Mutating a minibinder against a HicB family antitoxin

The target is a type II toxin-antitoxin system HicB family antitoxin from a Polyangiaceae bacterium.

Target sequence: MKSGRGVRVVRQDDGKLAARLPGRPECVGYGTTDVEAIAELFAVRTELEGHDAPRLRPADDGGWWAESARHPGCTARGETPAEAIAAVRRMEERWR

Starting binder sequence: MNYKEAKKYLRKYKESGAQDSDAKIELIIKLLELAKSAPNEKVGKTLLLQFTKIVDAANNPEALEFVLDTLEDFLDILEENE

Modelled complex:
Amino acid sequence: MKSGRGVRVVRQDDGKLAARLPGRPECVGYGTTDVEAIAELFAVRTELEGHDAPRLRPADDGGWWAESARHPGCTARGETPAEAIAAVRRMEERWR
Amino acid sequence: MNYKEAKKYLRKYKESGAQDSDAKIELIIKLLELAKSAPNEKVGKTLLLQFTKIVDAANNPEALEFVLDTLEDFLDILEENE
Repeated sequence: MKSGRGVRVVRQDDGKLAARLPGRPECVGYGTTDVEAIAELFAVRTELEGHDAPRLRPADDGGWWAESARHPGCTARGETPAEAIAAVRRMEERWR
Repeated sequence: MNYKEAKKYLRKYKESGAQDSDAKIELIIKLLELAKSAPNEKVGKTLLLQFTKIVDAANNPEALEFVLDTLEDFLDILEENE
């Protein structure tokens, strides 16, 4: 199992895999295979390194909040960073 | 899979300071082909996301550099696990 480019893949208690970058707790992807988890990690990394990167913060119940860089106050919640980002992108499409 | 070809045009585009329009077009075509033939749905979706970020960053050199570097890292991983 390769962990190139500083990526670490760890099996969680529920059998799913988590792919992470060291020192960036919000930069994580999940999947049932290494490739799937890594692909989701890179989707999160791509969004967070862009010029319109949403802000992520942990939610009290273990999930994540994302706030749009384009529209202050445009926020959405997800169970994972990828889901929170996807949710805020959908909110942005409806924002006026 | 044509990860090497995508990396070829990616490098030409980067080496031109993102000024080689032909290399950009070829890179975009290869990314779409790779996304269509991807063995995993999340791989395809991530490649499409990176494609859209390249297009969106056309007038922002720092944003473009980050996306191209991230794409290169992703392509390297995909090739290593081919």

All structures and binding outcomes here are computed predictions, not measurements.

The first candidate changes the binder's Gln50 to Asn, Phe74 to Leu, Ile77 to Val and Glu80 to Ala. Compared with the starting design, it shows a large loss of predicted affinity. No reliable pose emerges. Originally, Phe74 and Ile77 both lie against the target's Phe42, Gln50 hydrogen-bonds to target Thr46, and Glu80 forms a salt bridge with target Arg5. Every new side chain is smaller, so the fit may loosen, but no single mutation can be blamed.

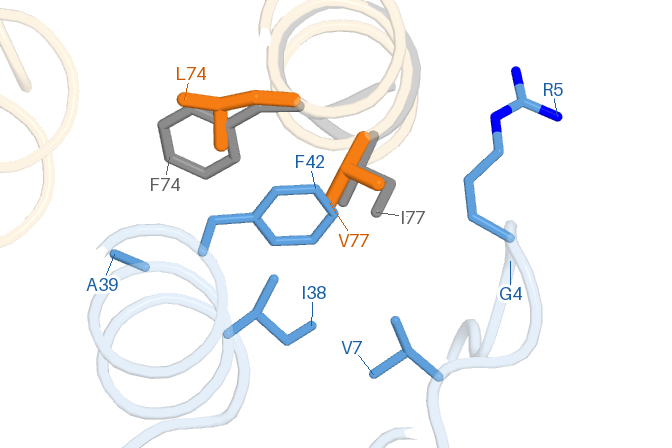
Ile77 to Val and Phe74 to Leu on the earlier pose near target Ile38, Ala39 and Phe42, with old side chains gray, new ones orange and target residues blue. Throughout, dashed lines are the polar contacts of just the one model drawn; a bond that most other predictions lack is treated as absent in the text.

With Val43 changed to Ala, the binder is expected to fall far short of the best design so far, still the starting one. Val43 only grazes the target's Val35 and Ala39, yet the mutant cannot be placed with confidence. Such light contact does not explain so large an effect.

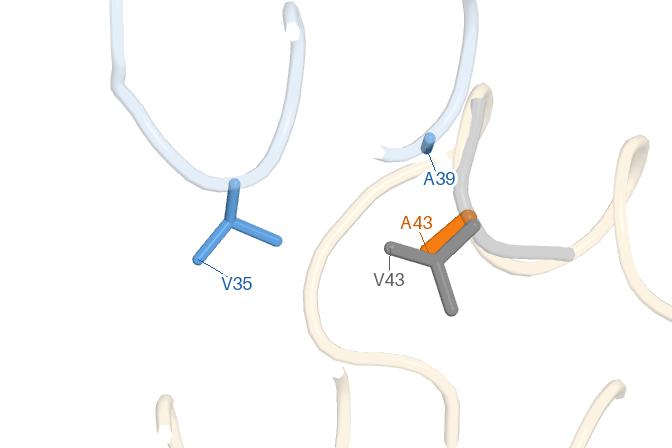
Val43 to Ala on the earlier pose, beside target Val35 and Ala39.

Next come Leu49 to Asp, Gln50 to Ala, Asp73 to Glu and Phe74 to Tyr. This binder is predicted to bind far more weakly, and its position is uncertain. Leu49 rests on the target's Ala43, Thr46 and Glu47, where aspartate would put a negative charge beside another. Glutamate could also disturb Asp73's salt bridge with target Arg45, and tyrosine adds a hydroxyl to a nonpolar contact. Any of these may contribute.

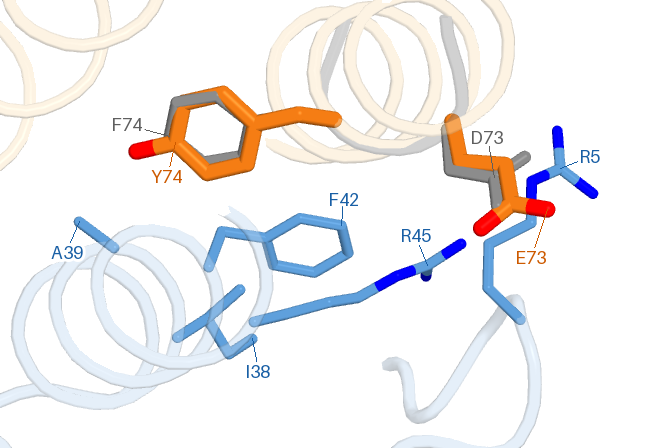
Asp73 to Glu and Phe74 to Tyr on the earlier pose, near target Arg5, Phe42 and Arg45.

Swap Lys42 to Thr, Thr46 to Leu, Ile77 to Trp and Asn81 to Tyr, and the binder ends up much weaker in the prediction. It has no dependable pose. The binder's Lys42 pairs with target Glu36 and Glu40 and hydrogen-bonds to the backbone of Tyr30, while its Thr46 bonds to the backbone of target Ala39. Threonine lacks lysine's reach and charge, and leucine has no hydroxyl, so lost polar anchors are a plausible cause.

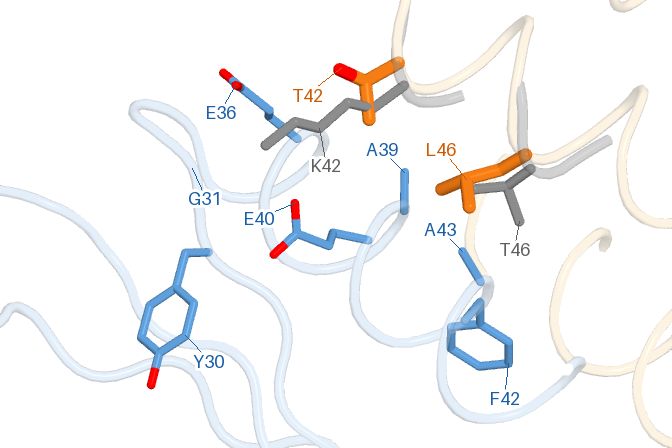
Lys42 to Thr and Thr46 to Leu on the earlier pose, near target Tyr30, Glu36, Ala39 and Glu40.

Introducing Leu49 to Thr, Lys53 to Tyr, Phe66 to Lys and Thr70 to Asp sharply decreases the computed affinity. The new contacts cannot be read with confidence. Tyrosine cannot keep Lys53's salt bridges with target Glu47 and Asp52. Thr70 hydrogen-bonds to target Arg45 and Glu49, and an aspartate there might repel that glutamate.

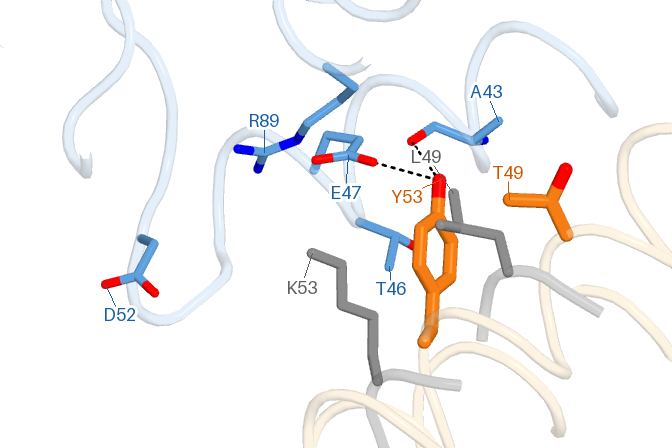
Lys53 to Tyr and Leu49 to Thr, near target Thr46, Glu47 and Asp52.

The candidate carrying Gln50 to Pro, Phe66 to Tyr, Asp76 to Pro and Glu80 to Ala shows a large drop in predicted affinity. The model finds no convincing placement. Both prolines fall within binder helices, where their missing backbone hydrogen tends to break the structure. Asp76 and Glu80 also give up the charges that pair with target Arg5.

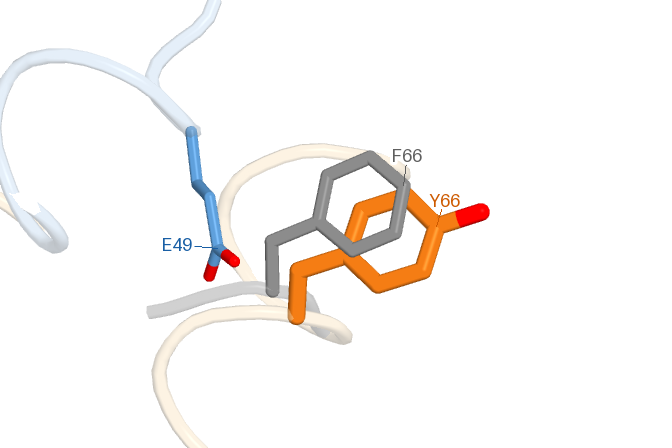
Phe66 to Tyr on the earlier pose, beside target Glu49.

With Leu49 changed to Phe alone, the binder is expected to underperform the best design so far by a wide margin. Leucine fits against the target helix at Ala43, Thr46 and Glu47, whereas phenylalanine yields no trustworthy pose. Both are hydrophobic, which suggests that shape matters here.

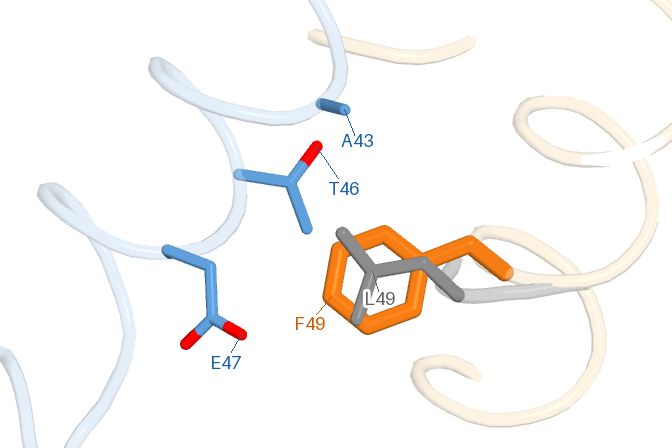
Leu49 to Phe, facing target Ala43, Thr46 and Glu47.

The next candidate changes Leu49 to His. It is predicted to bind much more weakly, again without a settled pose. Histidine could in principle hydrogen-bond to target Glu47, but no benefit appears. Taken with the phenylalanine, aspartate and threonine candidates, this suggests that the spot suits leucine's particular size and nonpolar character.

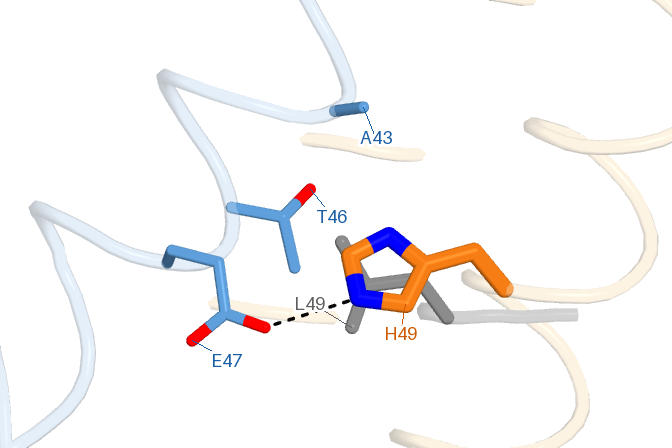
Leu49 to His, facing target Ala43, Thr46 and Glu47.

Change Val43 to Ile, Lys53 to Arg, Ala63 to Tyr and Ile77 to Leu, and the modelled binding ends up far weaker. The binder's placement becomes unclear. Most of these mutations are conservative, but tyrosine adds considerable bulk where Ala63 meets target His51. Lys53 also sits near the target's positive Arg70 and Arg89, which a larger arginine might approach more closely. The effects cannot be separated.

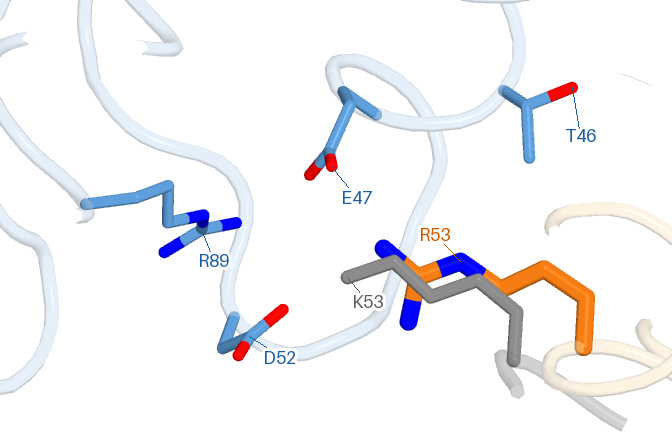
Lys53 to Arg, near target Glu47, Asp52 and Arg89.

Introducing Lys42 to Arg, Phe66 to His, Thr70 to Glu and Phe74 to Arg greatly decreases the predicted affinity. The binder adopts a different pose, in which none of the new residues holds a steady contact with the target. Thr70 and Phe74 normally lie against target Phe42, and putting charges on that nonpolar surface may help dislodge the binder.

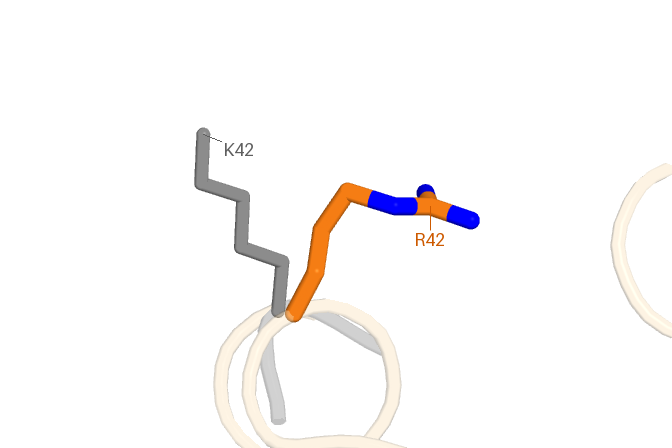
Lys42 to Arg, with the old binder laid onto the new pose and no target residue close enough to draw.

The candidate carrying Gln50 to Ile, Ala57 to Asn, Val67 to Ile and Asn81 to Ile shows a gain in predicted affinity. It becomes the best design so far, and these mutations carry forward. Ile50 loses glutamine's hydrogen bond to target Thr46 but still rests against it. The other positions previously made no lasting contact. Now Asn57 hydrogen-bonds to target His51, including its backbone, Ile67 brushes target Glu49, and Ile81 lies against target Met1 and Val35.

Elsewhere, the binder's Asn40 shifts from target Glu36 to Val35, its Lys53 settles against target Glu47, and its Ile77 reaches target Val7. The gain probably comes from extending the interface while keeping its center, though no one mutation can take the credit.

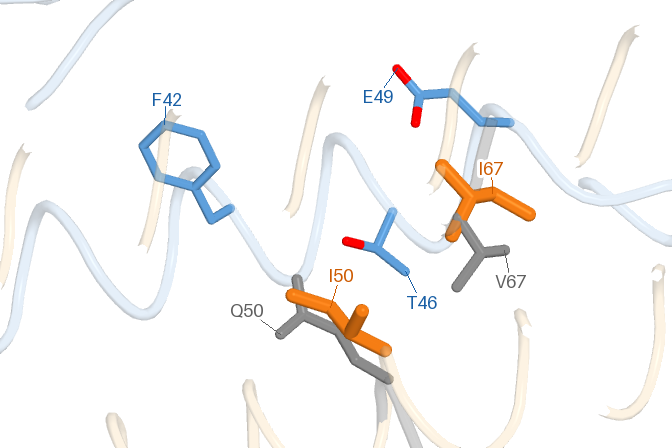
Gln50 to Ile and Val67 to Ile, near target Phe42, Thr46 and Glu49.

With Phe66 changed to Arg, the binder is expected to outbind the best design so far, so this mutation is also kept. Phenylalanine simply leans on target Glu49. Arginine keeps that contact and adds a hydrogen bond to the same residue's backbone. Binder Asn57 also gains contact with target Gly50, while binder Lys53 loses its close packing on target Glu47. A long hydrogen-bond donor seems to suit the exposed backbone at the end of the target helix. The earlier lysine, tyrosine and histidine at position 66 came with other mutations, so they say little about this.

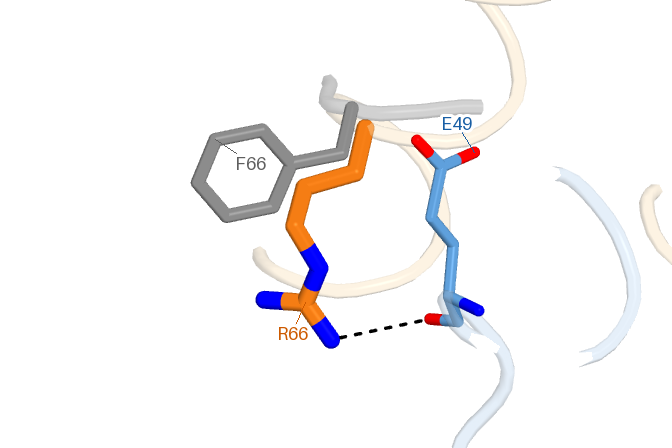
Phe66 to Arg, beside target Glu49.

Next are Asn57 to Ser, Asp73 to Pro, Phe74 to Val and Glu80 to Leu. This binder is predicted to bind far more weakly than the best design so far, with no credible pose. Proline removes Asp73's salt bridges to target Arg5 and Arg45 and may kink the helix. Valine offers less surface to target Phe42, and serine may be too short to reach target His51.

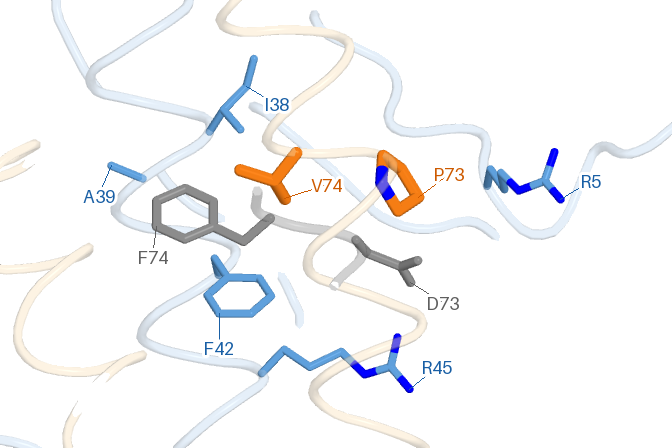
Phe74 to Val and Asp73 to Pro, near target Arg5, Phe42 and Arg45.

Swap Ile77 to Thr, and the binder is predicted to bind about as well as the best design so far. Isoleucine touches the target's Gly4, Val7, Ile38 and Phe42, while threonine keeps only Ile38. Those lost contacts apparently matter little in this design, so a well-packed residue need not be essential. With no gain, Ile77 stays.

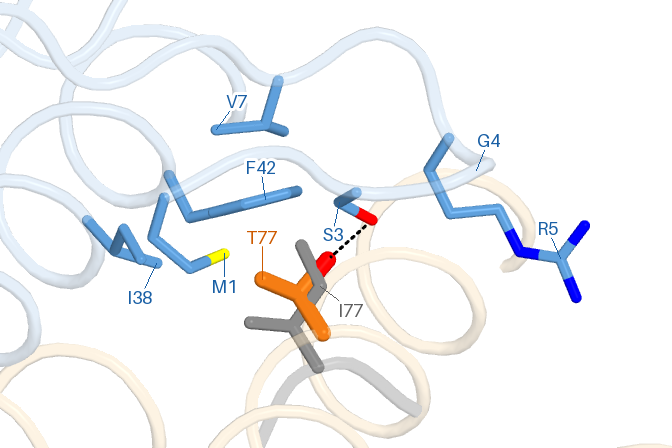
Ile77 to Thr, near target Gly4, Val7, Ile38 and Phe42.

Introducing Asn40 to Met, Lys42 to Met, Asn57 to Trp and Glu80 to Gln decreases the computed affinity. Met42 lies against target Ala39 and Glu40 but loses lysine's salt bridges and its bond to the Tyr30 backbone. Trp57 covers target His51 and Asp52 without asparagine's hydrogen bond. Met40 adds contact with target Glu36, and Gln80 loses a faint touch on target Ser3 and Gly4. The added packing seems a poor trade for the polar bonds.

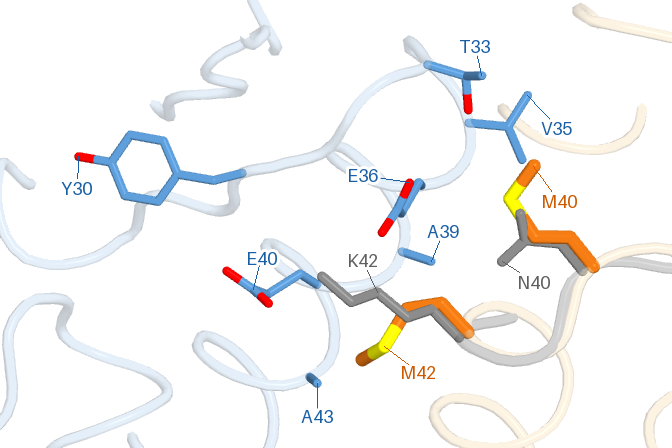
Lys42 to Met and Asn40 to Met, near target Tyr30, Val35, Glu36 and Glu40.

The candidate carrying Lys14 to Arg shows essentially no change in predicted affinity. Neither side chain, on the binder's first helix, engages the target. Elsewhere, binder Asp69 gains a salt bridge with target Arg45 and binder Asp76 packs less against target Arg5, with no evident net effect. Lys14 is retained.

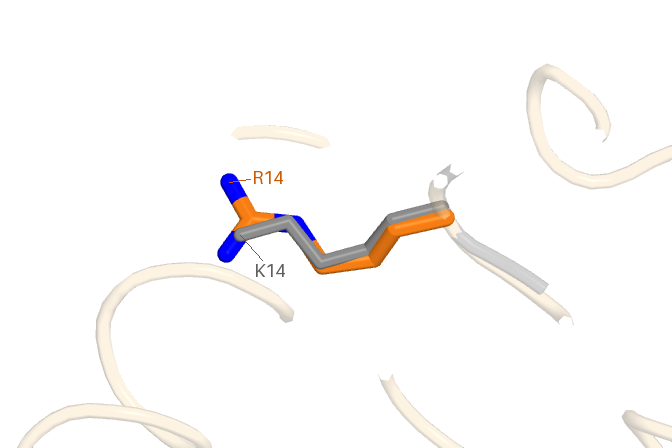
Lys14 to Arg, with no target residue close enough to draw.

With Val43 to Leu, Thr46 to Leu, Leu49 to Phe and Glu80 to Asp, the binder is expected to fall well behind the best design so far. The binder's Leu46 still lies against target Ala39, Phe42 and Ala43 but loses the hydrogen bond to the Ala39 backbone. Phe49 loses contact with target Ala43, and binder Lys42 no longer bonds to the target's Tyr30 backbone. Leu43 remains a glancing contact, and Asp80 makes no lasting one. Larger side chains may keep this helix from seating closely.

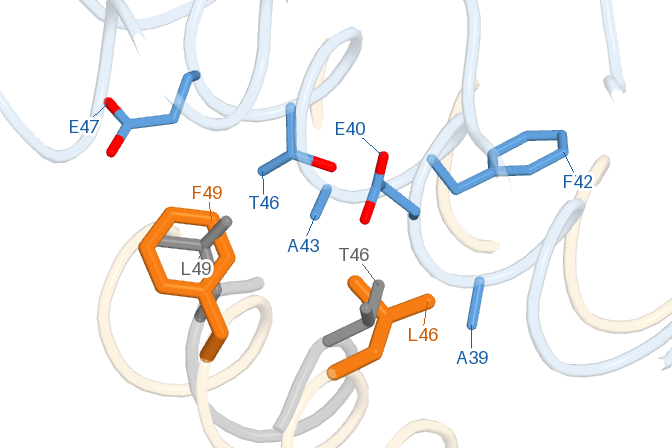
Thr46 to Leu and Leu49 to Phe, near target Ala39, Phe42, Ala43 and Glu47.

The best design overall carries Gln50 to Ile, Ala57 to Asn, Phe66 to Arg, Val67 to Ile and Asn81 to Ile. It is predicted to bind far better than the start, and its interface is modelled with confidence.

Final binder sequence: MNYKEAKKYLRKYKESGAQDSDAKIELIIKLLELAKSAPNEKVGKTLLLIFTKIVDNANNPEALERILDTLEDFLDILEEIE

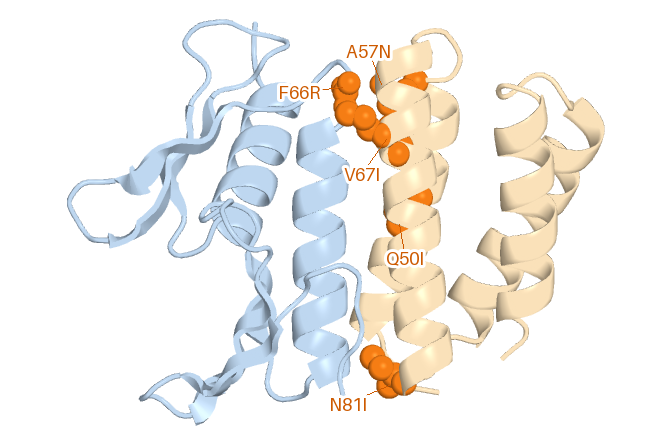
The whole final complex, with the target pale blue, the binder pale orange and side chains that differ from the start as orange spheres.

The predictions favor a binder whose third and fourth helices fit closely against the target helix running from Val35 to Glu49. At the center, they favor leucine at binder position 49, phenylalanine at 74 against target Phe42, and threonines at 46 and 70, which both pack and hydrogen-bond. Around these sit complementary charges: binder Lys42 for target Glu36 and Glu40, Lys53 for target Glu47 and Asp52, Asp73 for target Arg5 and Arg45, and Asp76 for target Arg5. The evidence for most of these comes from contacts and combined mutations. Only Leu49 and the lightly touching Val43 prove sensitive when changed alone, while position 77 tolerates threonine in the improved design.

At the edges, the predictions favor arginine at binder position 66, bonding to the target's Glu49 backbone. As a group, they also favor asparagine at 57 for target His51 and isoleucines at 50, 67 and 81. They argue against rings at position 49, shrinking Val43, prolines in the contacting helices, new charges at the center, and trading hydrogen bonds or salt bridges for bulk.